# Reading a nanobody interface with a Sphingomonas VOC domain protein

The target is a VOC domain-containing protein from Sphingomonas, possibly a single domain of it: MAVQLSKPQIDVGMIATDIEHALRFYRDLLGFVEVGEVDLPGICHIRRLQCGETIFRIVVPAAVPDQRAHTGAYDAETGLRYLTLTVTNLAEIVASAQAAGYPVPFPPKELRPGVMSAQIADGQGVTVELMQIEPQP

The starting binder is a 117-residue nanobody: QVQLQESGGGLVQPGGSLRLSCAASGSISGLDLVGWYRQAPGKQREPVAISITPSVLMYAEPVKGRFTISRDNAQNKVYLQMNSLKPEDTAVYYCWLWNYETNKESWGQGTQVTVSS

Co-folded model of the target and the binder:
């Protein structure tokens, strides 16, 4: 039996050690909308961001995790390594990420007519693939 | 505003167990944060356990491995299973909810847990 969604989007949870670094990328650069903040001293700090209908939850545990996400290429290890945003301003986002000092592992490239792709990295183990698809006349 | 009511507190010997229950007057969404705080005499109220989602759970270090939070959204209840209780767990325990849509918190009135020989 397959999943029967009551909400048509996947929500995402991210464990981070540096909330300001995560917010600079997801809120300030990518423009995810901050929709909530909860602080539980001794347990965690939680920031909730929204991208479209998706909730992107950043959780900073009080006990710093021993292991950190690998920051190398998205395919250098198994697991969930990247997210995809389909946008209308791909070139502008990449330029802003580059100017802010974030890695650009895959510069803007036309994969096929009307389809642009790029990759930027959040510096915390996540690659963000950007796709821009032009409407066909 | 959701109203919260705790039950299940009491006196227990060290090493014993208690299960706290919290009944909510309204619906608890799977997206709401729910948790438990405690306040020992002369101390600040502190968070003990949080359910970020029904299955994503986090705990304060002193209770990790001994306490388990759970929720039953269909019955609008939140639970705290407390095992291997110690005298330092003595406190008033409060149920807490953070509403997903309004970003407002709600508190219960508290239930006393006393761990003593």
């Amino acid at each position: 039996m397959a999943v029967q969604l009551s909400k048509p989007q996947i929500d995402v949870g991210m464990i981070a050690t540096d909330i300001e670094h995560a917010l600079r990328f997801y809120r300030d650069l990518l423009g995810f909308v901050e929709v909530g903040e909860v602080d539980l001293p001794g347990i965690c700090h939680i920031r909730r961001l929204q991208c479209g209908e998706t909730i992107f939850r950043i959780v900073v545990p009080a006990a710093v995790p021993d292991q950190r996400a690998h920051t190398g290429a998205y395919d250098a290890e198994t697991g969930l390594r990247y997210l995809t945003l389909t946008v209308t301003n791909l070139a502008e986002i990449v330029a802003s990420a580059q100017a802010a000092g974030y890695p650009v592992p895959f510069p803007p490239k036309e994969l096929r007519p009307g389809v642009m792709s790029a990759q930027i990295a959040d510096g915390q183990g996540v690659t963000v693939e950007l796709m821009q698809i032009e409407p066909q006349p | 505003q959701v109203q919260l009511q705790e039950s299940g507190g009491g006196l227990v010997q060290p090493g014993g167990s208690l299960r706290l229950s919290c009944a909510a007057s309204g619906s608890i969404s799977g997206l709401d944060l729910v948790g438990w705080y405690r306040q020992a005499p002369g101390k600040q109220r502190e968070p003990v356990a949080i359910s970020i989602t029904p299955s994503v759970l986090m705990y304060a270090e002193p209770v990790k491995g001994r306490f388990t939070i759970s929720r039953d959204n269909a019955q609008n209840k939140v639970y705290l299973q407390m095992n291997s209780l110690k005298p330092e767990d003595t406190a008033v325990y409060y149920c807490w909810l953070w509403n997903y849509e309004t970003n407002k918190e709600s508190w219960g009135q508290g239930t006393q847990v006393t761990v003593s020989s």

Residues are numbered sequentially along each chain, not by an antibody scheme, and belong to the binder unless identified as the target's. Nothing here is measured at the bench: the structures and the changes in binding are all computed.

The site lies mostly on the target's strands. Target Val38, Leu40, Ile43, Ile46 and Val59 offer a hydrophobic surface, which the nanobody meets with its three binding loops (CDR1 to CDR3) and part of its framework. The site also includes charged target residues, among them Asp11, Arg48 and Arg57. Each trial modifies the parent sequence, meaning the best design so far.

## CDR2, CDR3 and the target strands

Trial 1 combines Ile52Tyr, Trp96Leu and Tyr100Val. Ile52 rests on target Ile46, Arg57 and Val59, Trp96 on target Val38 and Leu40, and Tyr100 on target Arg48 and Ile55. Once these substitutions are made, the predicted interaction is severely undermined. The variant has no reliable bound pose, so the contacts cannot tell us why.

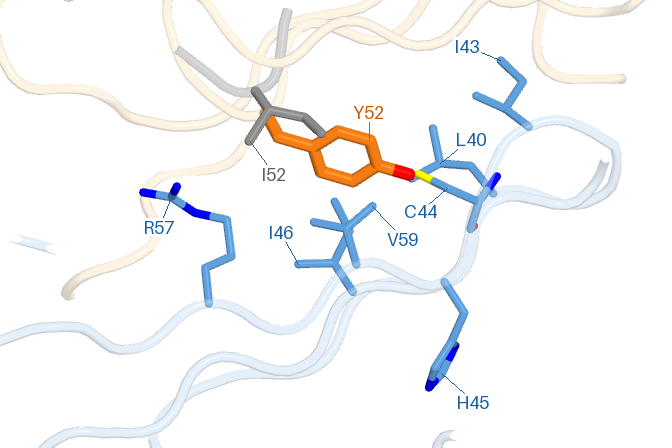
Ile52Tyr is overlaid on the parent's pose near target Ile46, Arg57 and Val59, with the old side chain gray, the new one orange and target residues blue. Only one of the repeated predictions is pictured each time, with dashes for its possible hydrogen bonds; a bond that most other predictions lack is treated as absent in the text.

Trial 2 makes Tyr59Leu, Tyr100Asp and Asn103Asp. Tyr59 grazes target Gly42 and Ile43. The Tyr100 backbone and Asn103 both hydrogen-bond to target Arg48, and Asn103 also bonds to the backbone of target Val35. Bearing these substitutions, the binder is predicted to bind less strongly. Its placement is uncertain, and adding acids near an arginine evidently does not guarantee a gain.

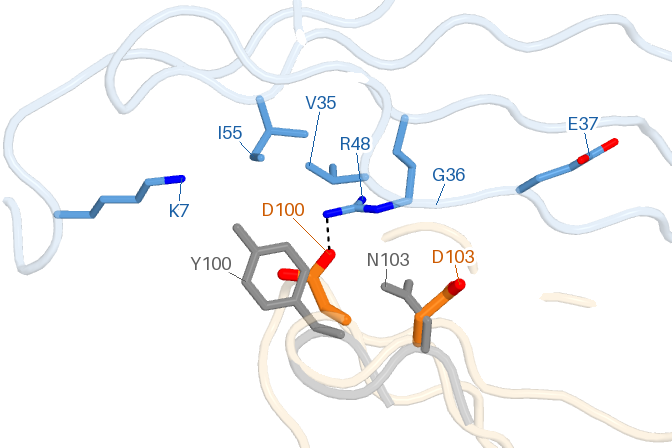
Tyr100Asp and Asn103Asp are shown with target Val35, Arg48 and Ile55.

Trial 3 introduces Ile52Val, Trp96Phe and Trp98Val. Both tryptophans lie against target Val38, while Ile52 covers the patch around target Ile46. The expectation is that the trio weakens binding. No dependable pose emerges, though three smaller side chains may cover the hydrophobic surface less fully.

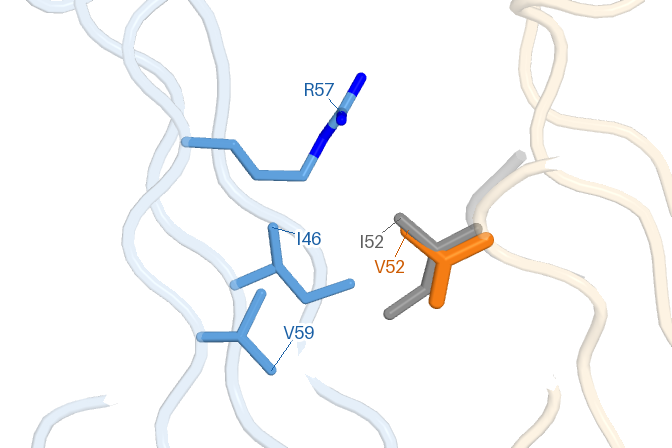
Ile52Val is shown with target Ile46, Arg57 and Val59.

Trial 4 brings together Leu33Tyr, Thr53Tyr and Trp96Asp. Leu33 and Trp96 share target Val38, and Thr53 just reaches target Arg57. The changes render the binder far less potent in predicted binding. The geometry is unresolved, but a charge in place of a ring that covers hydrophobic residues is one plausible cost.

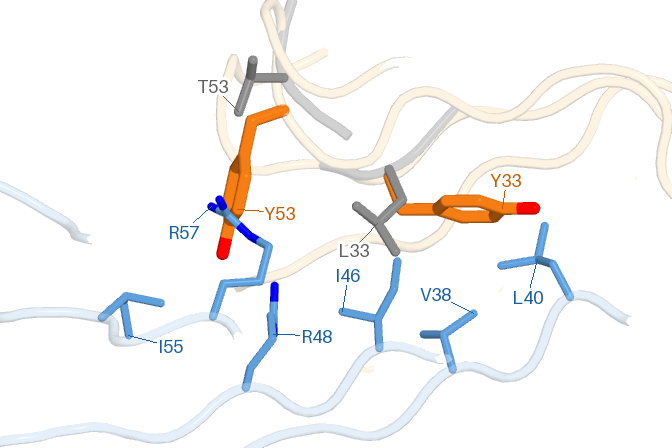
Leu33Tyr and Thr53Tyr are overlaid on the parent's pose near target Val38, Arg48 and Arg57.

Trial 5 tests Thr53Glu alone, at that glancing contact with target Arg57. The variant is predicted to associate less readily than the parent sequence. A salt bridge might seem likely, but there is no trustworthy pose to show one or to explain the loss.

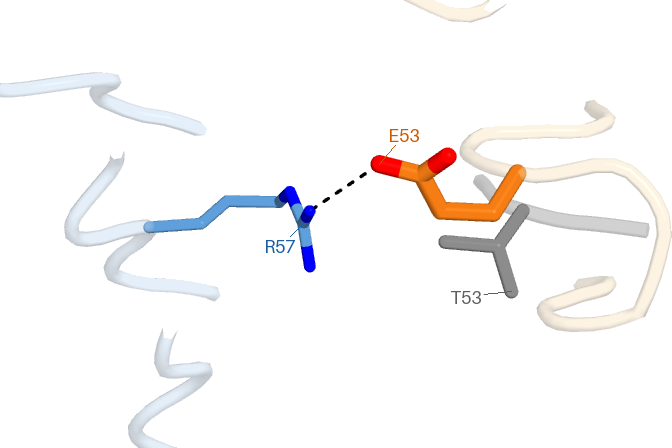
Thr53Glu is shown with target Arg57.

Trial 6 makes Asn103Arg, replacing a residue that hydrogen-bonds to target Arg48 and the target Val35 backbone. In this model, the binder appears about as good at binding as before. The arginine keeps the bond to target Val35 and leans on that residue, but the bond to target Arg48 goes, as does the contact between Ile52 and target Arg57. Gains and losses may cancel, and the starting design remains the parent sequence.

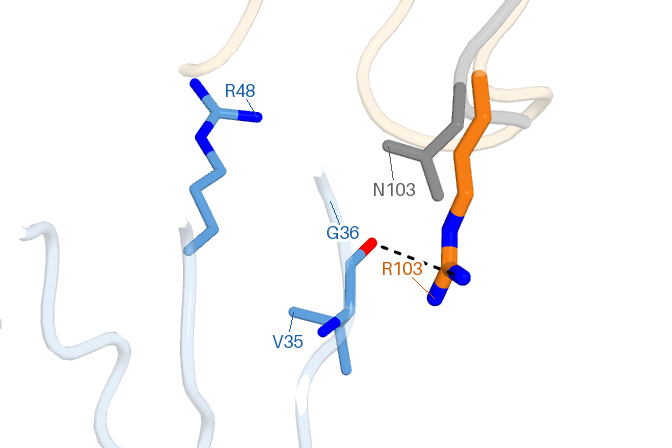
Asn103Arg is shown with target Val35, Gly36 and Arg48.

## The loops around target Arg48

Trial 7 makes Leu31Arg in CDR1, where leucine only brushes target Asp11 and Arg48. Once it is made, the predicted interaction is strengthened, and the variant becomes the parent sequence. Arg31 forms a salt bridge with target Asp11, hydrogen-bonds to the backbone of target Glu53 and lies against target Ile55, while its own backbone bonds to target Arg48. Ile52 loses touch with target Arg57. Arginine probably suits this spot because its long stem can pack while its broad, charged tip serves several polar partners.

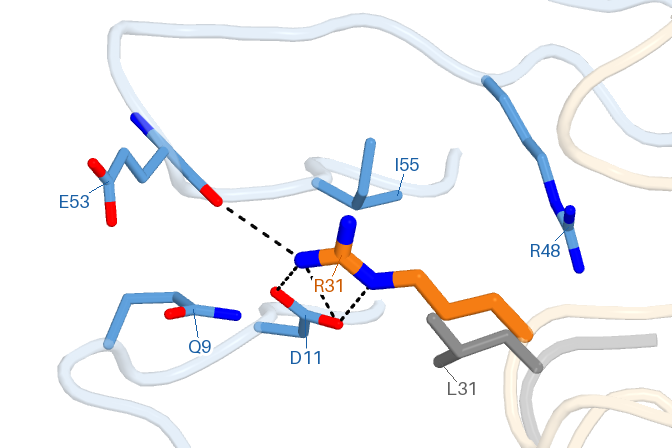
Leu31Arg is shown with target Asp11, Arg48, Glu53 and Ile55.

Trial 8 combines Arg31Tyr, Ile52Met and Asn103Arg. Arg31 holds the network just described, Ile52 sits on target Ile46 and Val59, and Asn103 now only skims target Val35 and Gly36. With these substitutions, the binder is predicted to bind much less strongly. It cannot be placed reliably, but tyrosine has no positive charge for the salt bridge, which may contribute.

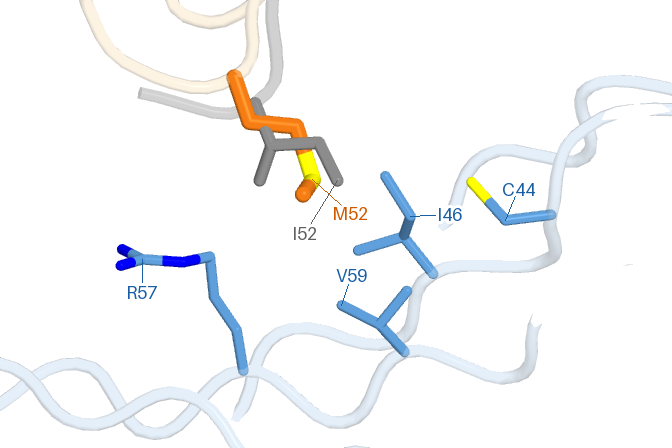
Ile52Met is shown with target Cys44, Ile46, Arg57 and Val59.

Trial 9 introduces Ile50Val, Tyr100Gln and Asn103Gln. Ile50 touches target Leu40, Tyr100 touches target Ile55, and Asn103 is hardly engaged. The calculation suggests that this set strengthens binding, and all three enter the parent sequence. Val50 still meets target Leu40. Both glutamines hydrogen-bond to the target Val35 backbone, with Gln100 also bonding to target Arg48 and Gln103 resting on target Val35. Elsewhere, the Ile52 backbone gains a bond to target Arg48, and Trp96 regains contact with target Leu40. The reach of the glutamine amides is an appealing explanation, although no substitution is isolated.

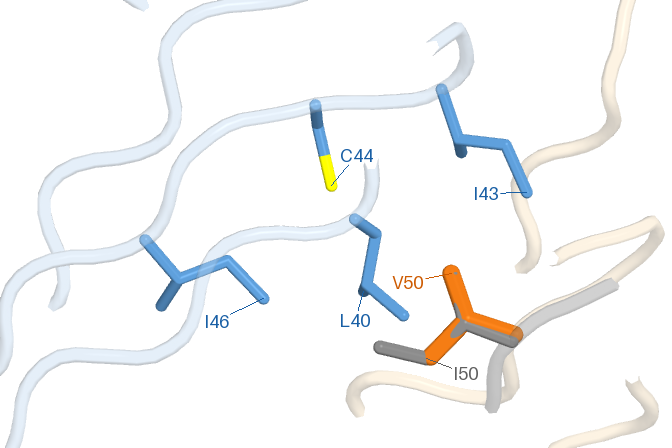
Ile50Val is shown with target Leu40, Ile43, Cys44 and Ile46.

Trial 10 makes Arg31Lys, Trp98Phe and Gln103Leu. Arg31 pairs with target Asp11, Trp98 spans target Gly36, Val38 and Arg48, and Gln103 bonds to target Val35. These changes render the modelled binder much less potent at binding. Lys31 loses the arginine's contacts and sits near the similarly charged target Lys7. Phe98 retains only target Val38, and neither Leu103 nor Gln100 bonds to target Val35. The damage may therefore have several sources.

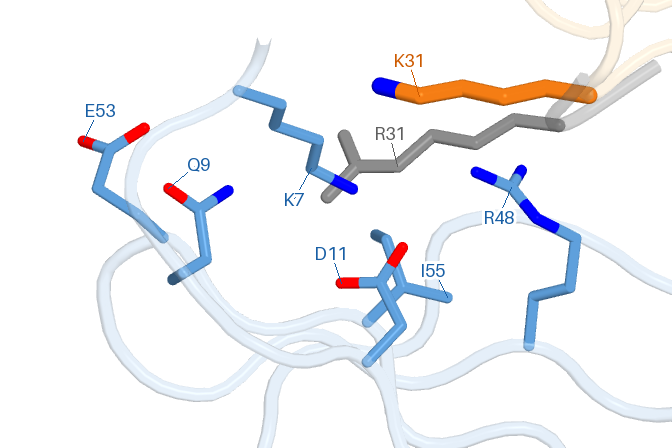
Arg31Lys is shown with target Lys7, Asp11, Arg48 and Glu53.

Trial 11 combines Arg31Asn, Leu33Phe and Thr53Val. Arg31 bridges to target Asp11, Leu33 now nestles against target Val38, Ile46 and Arg48, and Thr53 grazes target Arg57. This variant is expected to associate far less readily than the parent sequence. Without a credible pose, short reach at 31 and crowding at 33 remain conjectures.

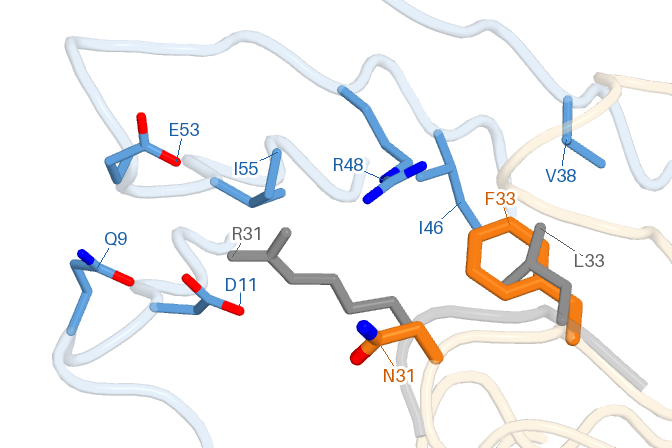
Arg31Asn and Leu33Phe are shown with target Asp11, Val38, Ile46 and Arg48.

Trial 12 tests Arg31Lys alone, keeping the charge at a position that contacts target Asp11, Arg48, Glu53 and Ile55. In this model, it leaves the binder far worse at binding. Of those contacts, only the backbone bond to target Arg48 survives, and the lysine again approaches target Lys7. Positive charge alone is thus insufficient here, and arginine's length and multiple hydrogen-bond donors probably matter.

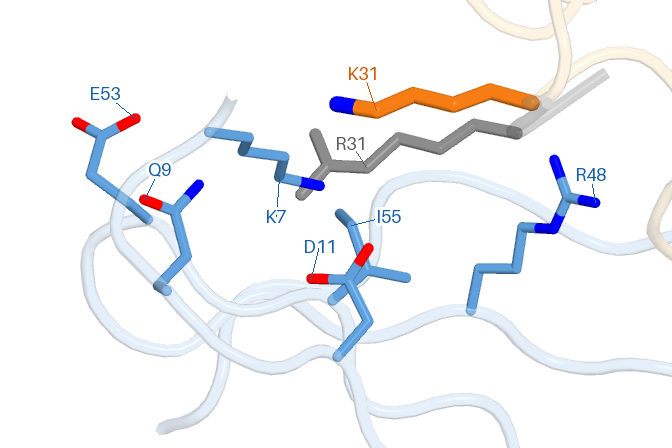
Arg31Lys is shown with target Lys7, Asp11, Glu53 and Ile55.

## The hydrophobic surface and its polar border

Trial 13 makes Arg31Ser, Tyr59Asp and Trp96Met. Arg31 pairs with target Asp11, Tyr59 skims target Gly42 and Ile43, and Trp96 covers target Val38 and Leu40. Once all three are made, the computed interaction is greatly weakened. Ser31 keeps only the backbone bond, Asp59 scarcely reaches target Ile43, and Met96 finds no lasting contact. Leu33 also loses target Ile46 and Arg48, so both polar and hydrophobic losses may count.

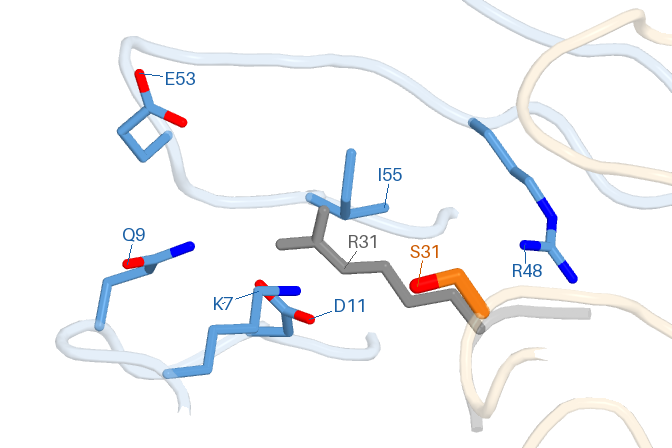
Arg31Ser is shown with target Asp11, Arg48, Glu53 and Ile55.

Trial 14 introduces Ile52Leu, Tyr59Asn and Gln103Glu. Ile52 lies on target Ile46 and Val59, Tyr59 is at the fringe by target Ile43, and Gln103 bonds to the target Val35 backbone. Carrying these substitutions, the binder is predicted to bind far less strongly. Leu52 preserves the packing but loses the backbone bond to target Arg48, and Asn59 stays marginal. Positions 100 and 103 both lose their bonds to target Val35. One possible cause is that glutamate, unlike glutamine, cannot donate a side-chain hydrogen bond to a backbone carbonyl.

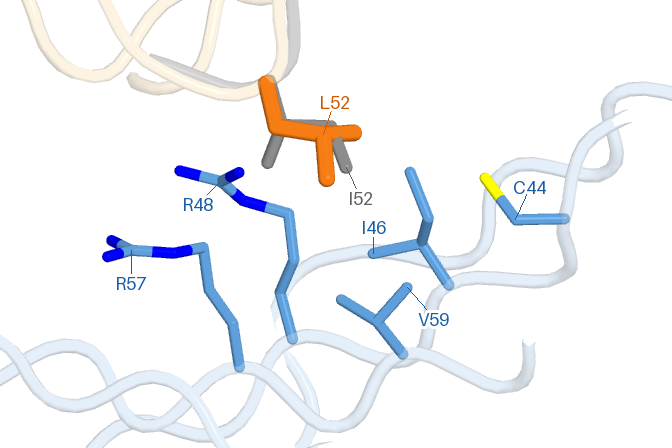
Ile52Leu is shown with target Ile46, Arg48 and Val59.

Trial 15 makes Arg31Leu, returning the partner of target Asp11 to its starting identity. The prediction is that this weakens binding sharply. Leu31 retains the backbone bond to target Arg48 but none of the side-chain network. As in trial 12, Gln100 settles against target Arg48 and Gln103 stops packing against target Val35. Together, these single substitutions point to the arginine side chain itself as important.

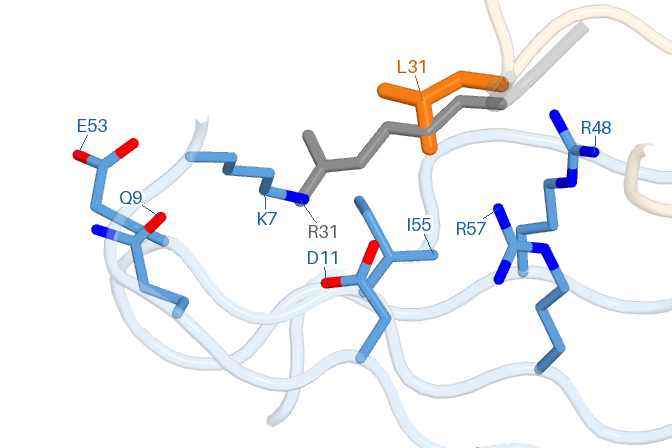
Arg31Leu is shown with target Asp11, Arg48, Glu53 and Ile55.

Trial 16 combines Val34Ala, Ile52Leu and Leu57Val. Val34 and Leu57 have no persistent target contact, while Ile52 meets target Ile46 and Val59 and bonds through its backbone to target Arg48. The set renders the binder more potent in predicted binding and is carried into the parent sequence. Leu52 keeps all those contacts, and Ala34 and Val57 remain unengaged. Gln100 gains contact with target Ile55, while Trp98 loses target Arg48. These small shifts do not explain the gain. Since Ile52Leu also appears in trial 14, the accompanying substitutions evidently matter.

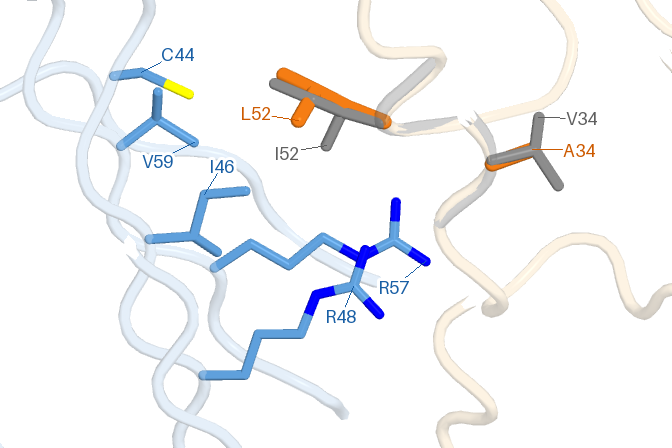
Ile52Leu and Val34Ala are shown with target Ile46, Arg48 and Val59.

Trial 17 makes Leu33Ile, Val50Phe and Thr53Ile. Leu33 fits against target Val38, Ile46 and Arg48, Val50 touches target Leu40, and Thr53 brushes target Arg57. The variant is computed to associate much less readily than the parent sequence. Its pose is uncertain, although altered branching at 33 or a bulky ring at 50 could disturb close packing.

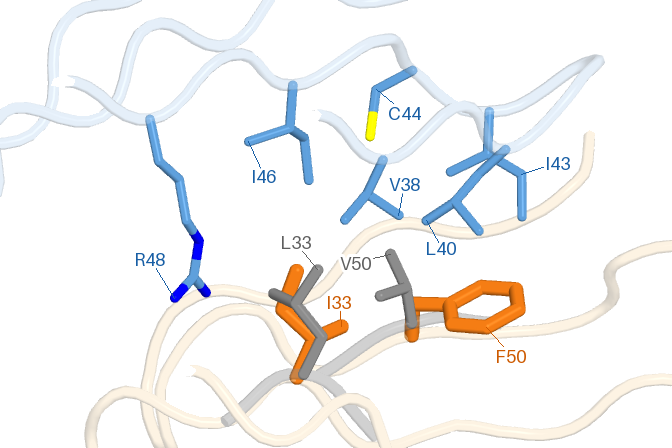
Leu33Ile and Val50Phe are shown with target Val38, Leu40, Ile46 and Arg48.

## The whole interface

The best design comes from trial 16 and carries Leu31Arg, Val34Ala, Ile50Val, Ile52Leu, Leu57Val, Tyr100Gln and Asn103Gln. It is predicted to bind far better than the starting nanobody, with a confidently modelled interface.

Its sequence is: QVQLQESGGGLVQPGGSLRLSCAASGSISGRDLAGWYRQAPGKQREPVAVSLTPSVVMYAEPVKGRFTISRDNAQNKVYLQMNSLKPEDTAVYYCWLWNQETQKESWGQGTQVTVSS

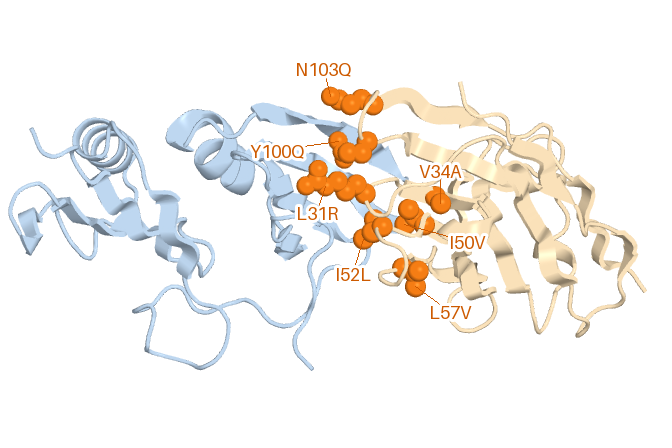
The final complex has the target in pale blue and the binder in pale orange, with side chains that differ from the start as orange spheres.

The predictions most clearly favor arginine at 31, where it engages target Asp11, Glu53 and Ile55 despite the nearby positive charge of target Arg57. Neither lysine nor leucine can stand in for it.

They also favor a hydrophobic face, with Leu33, Val50, Leu52, Trp96 and Trp98 over target Val38, Leu40, Ile46 and Val59. Tyr37, Pro47, Met58 and Ala60 extend that face but are untested. At 100 and 103, the favored design has neutral glutamines: Gln100 bonds to target Val35 and Arg48, while Gln103 ends up simply resting on target Val35. Support for these hydrophobic residues and glutamines comes from combined substitutions, so it is less certain.

The predictions argue against glutamate at 53 and, more tentatively, against acids at 100 or 103, smaller replacements for Trp96 and Trp98, and aromatic rings at 33 or 50.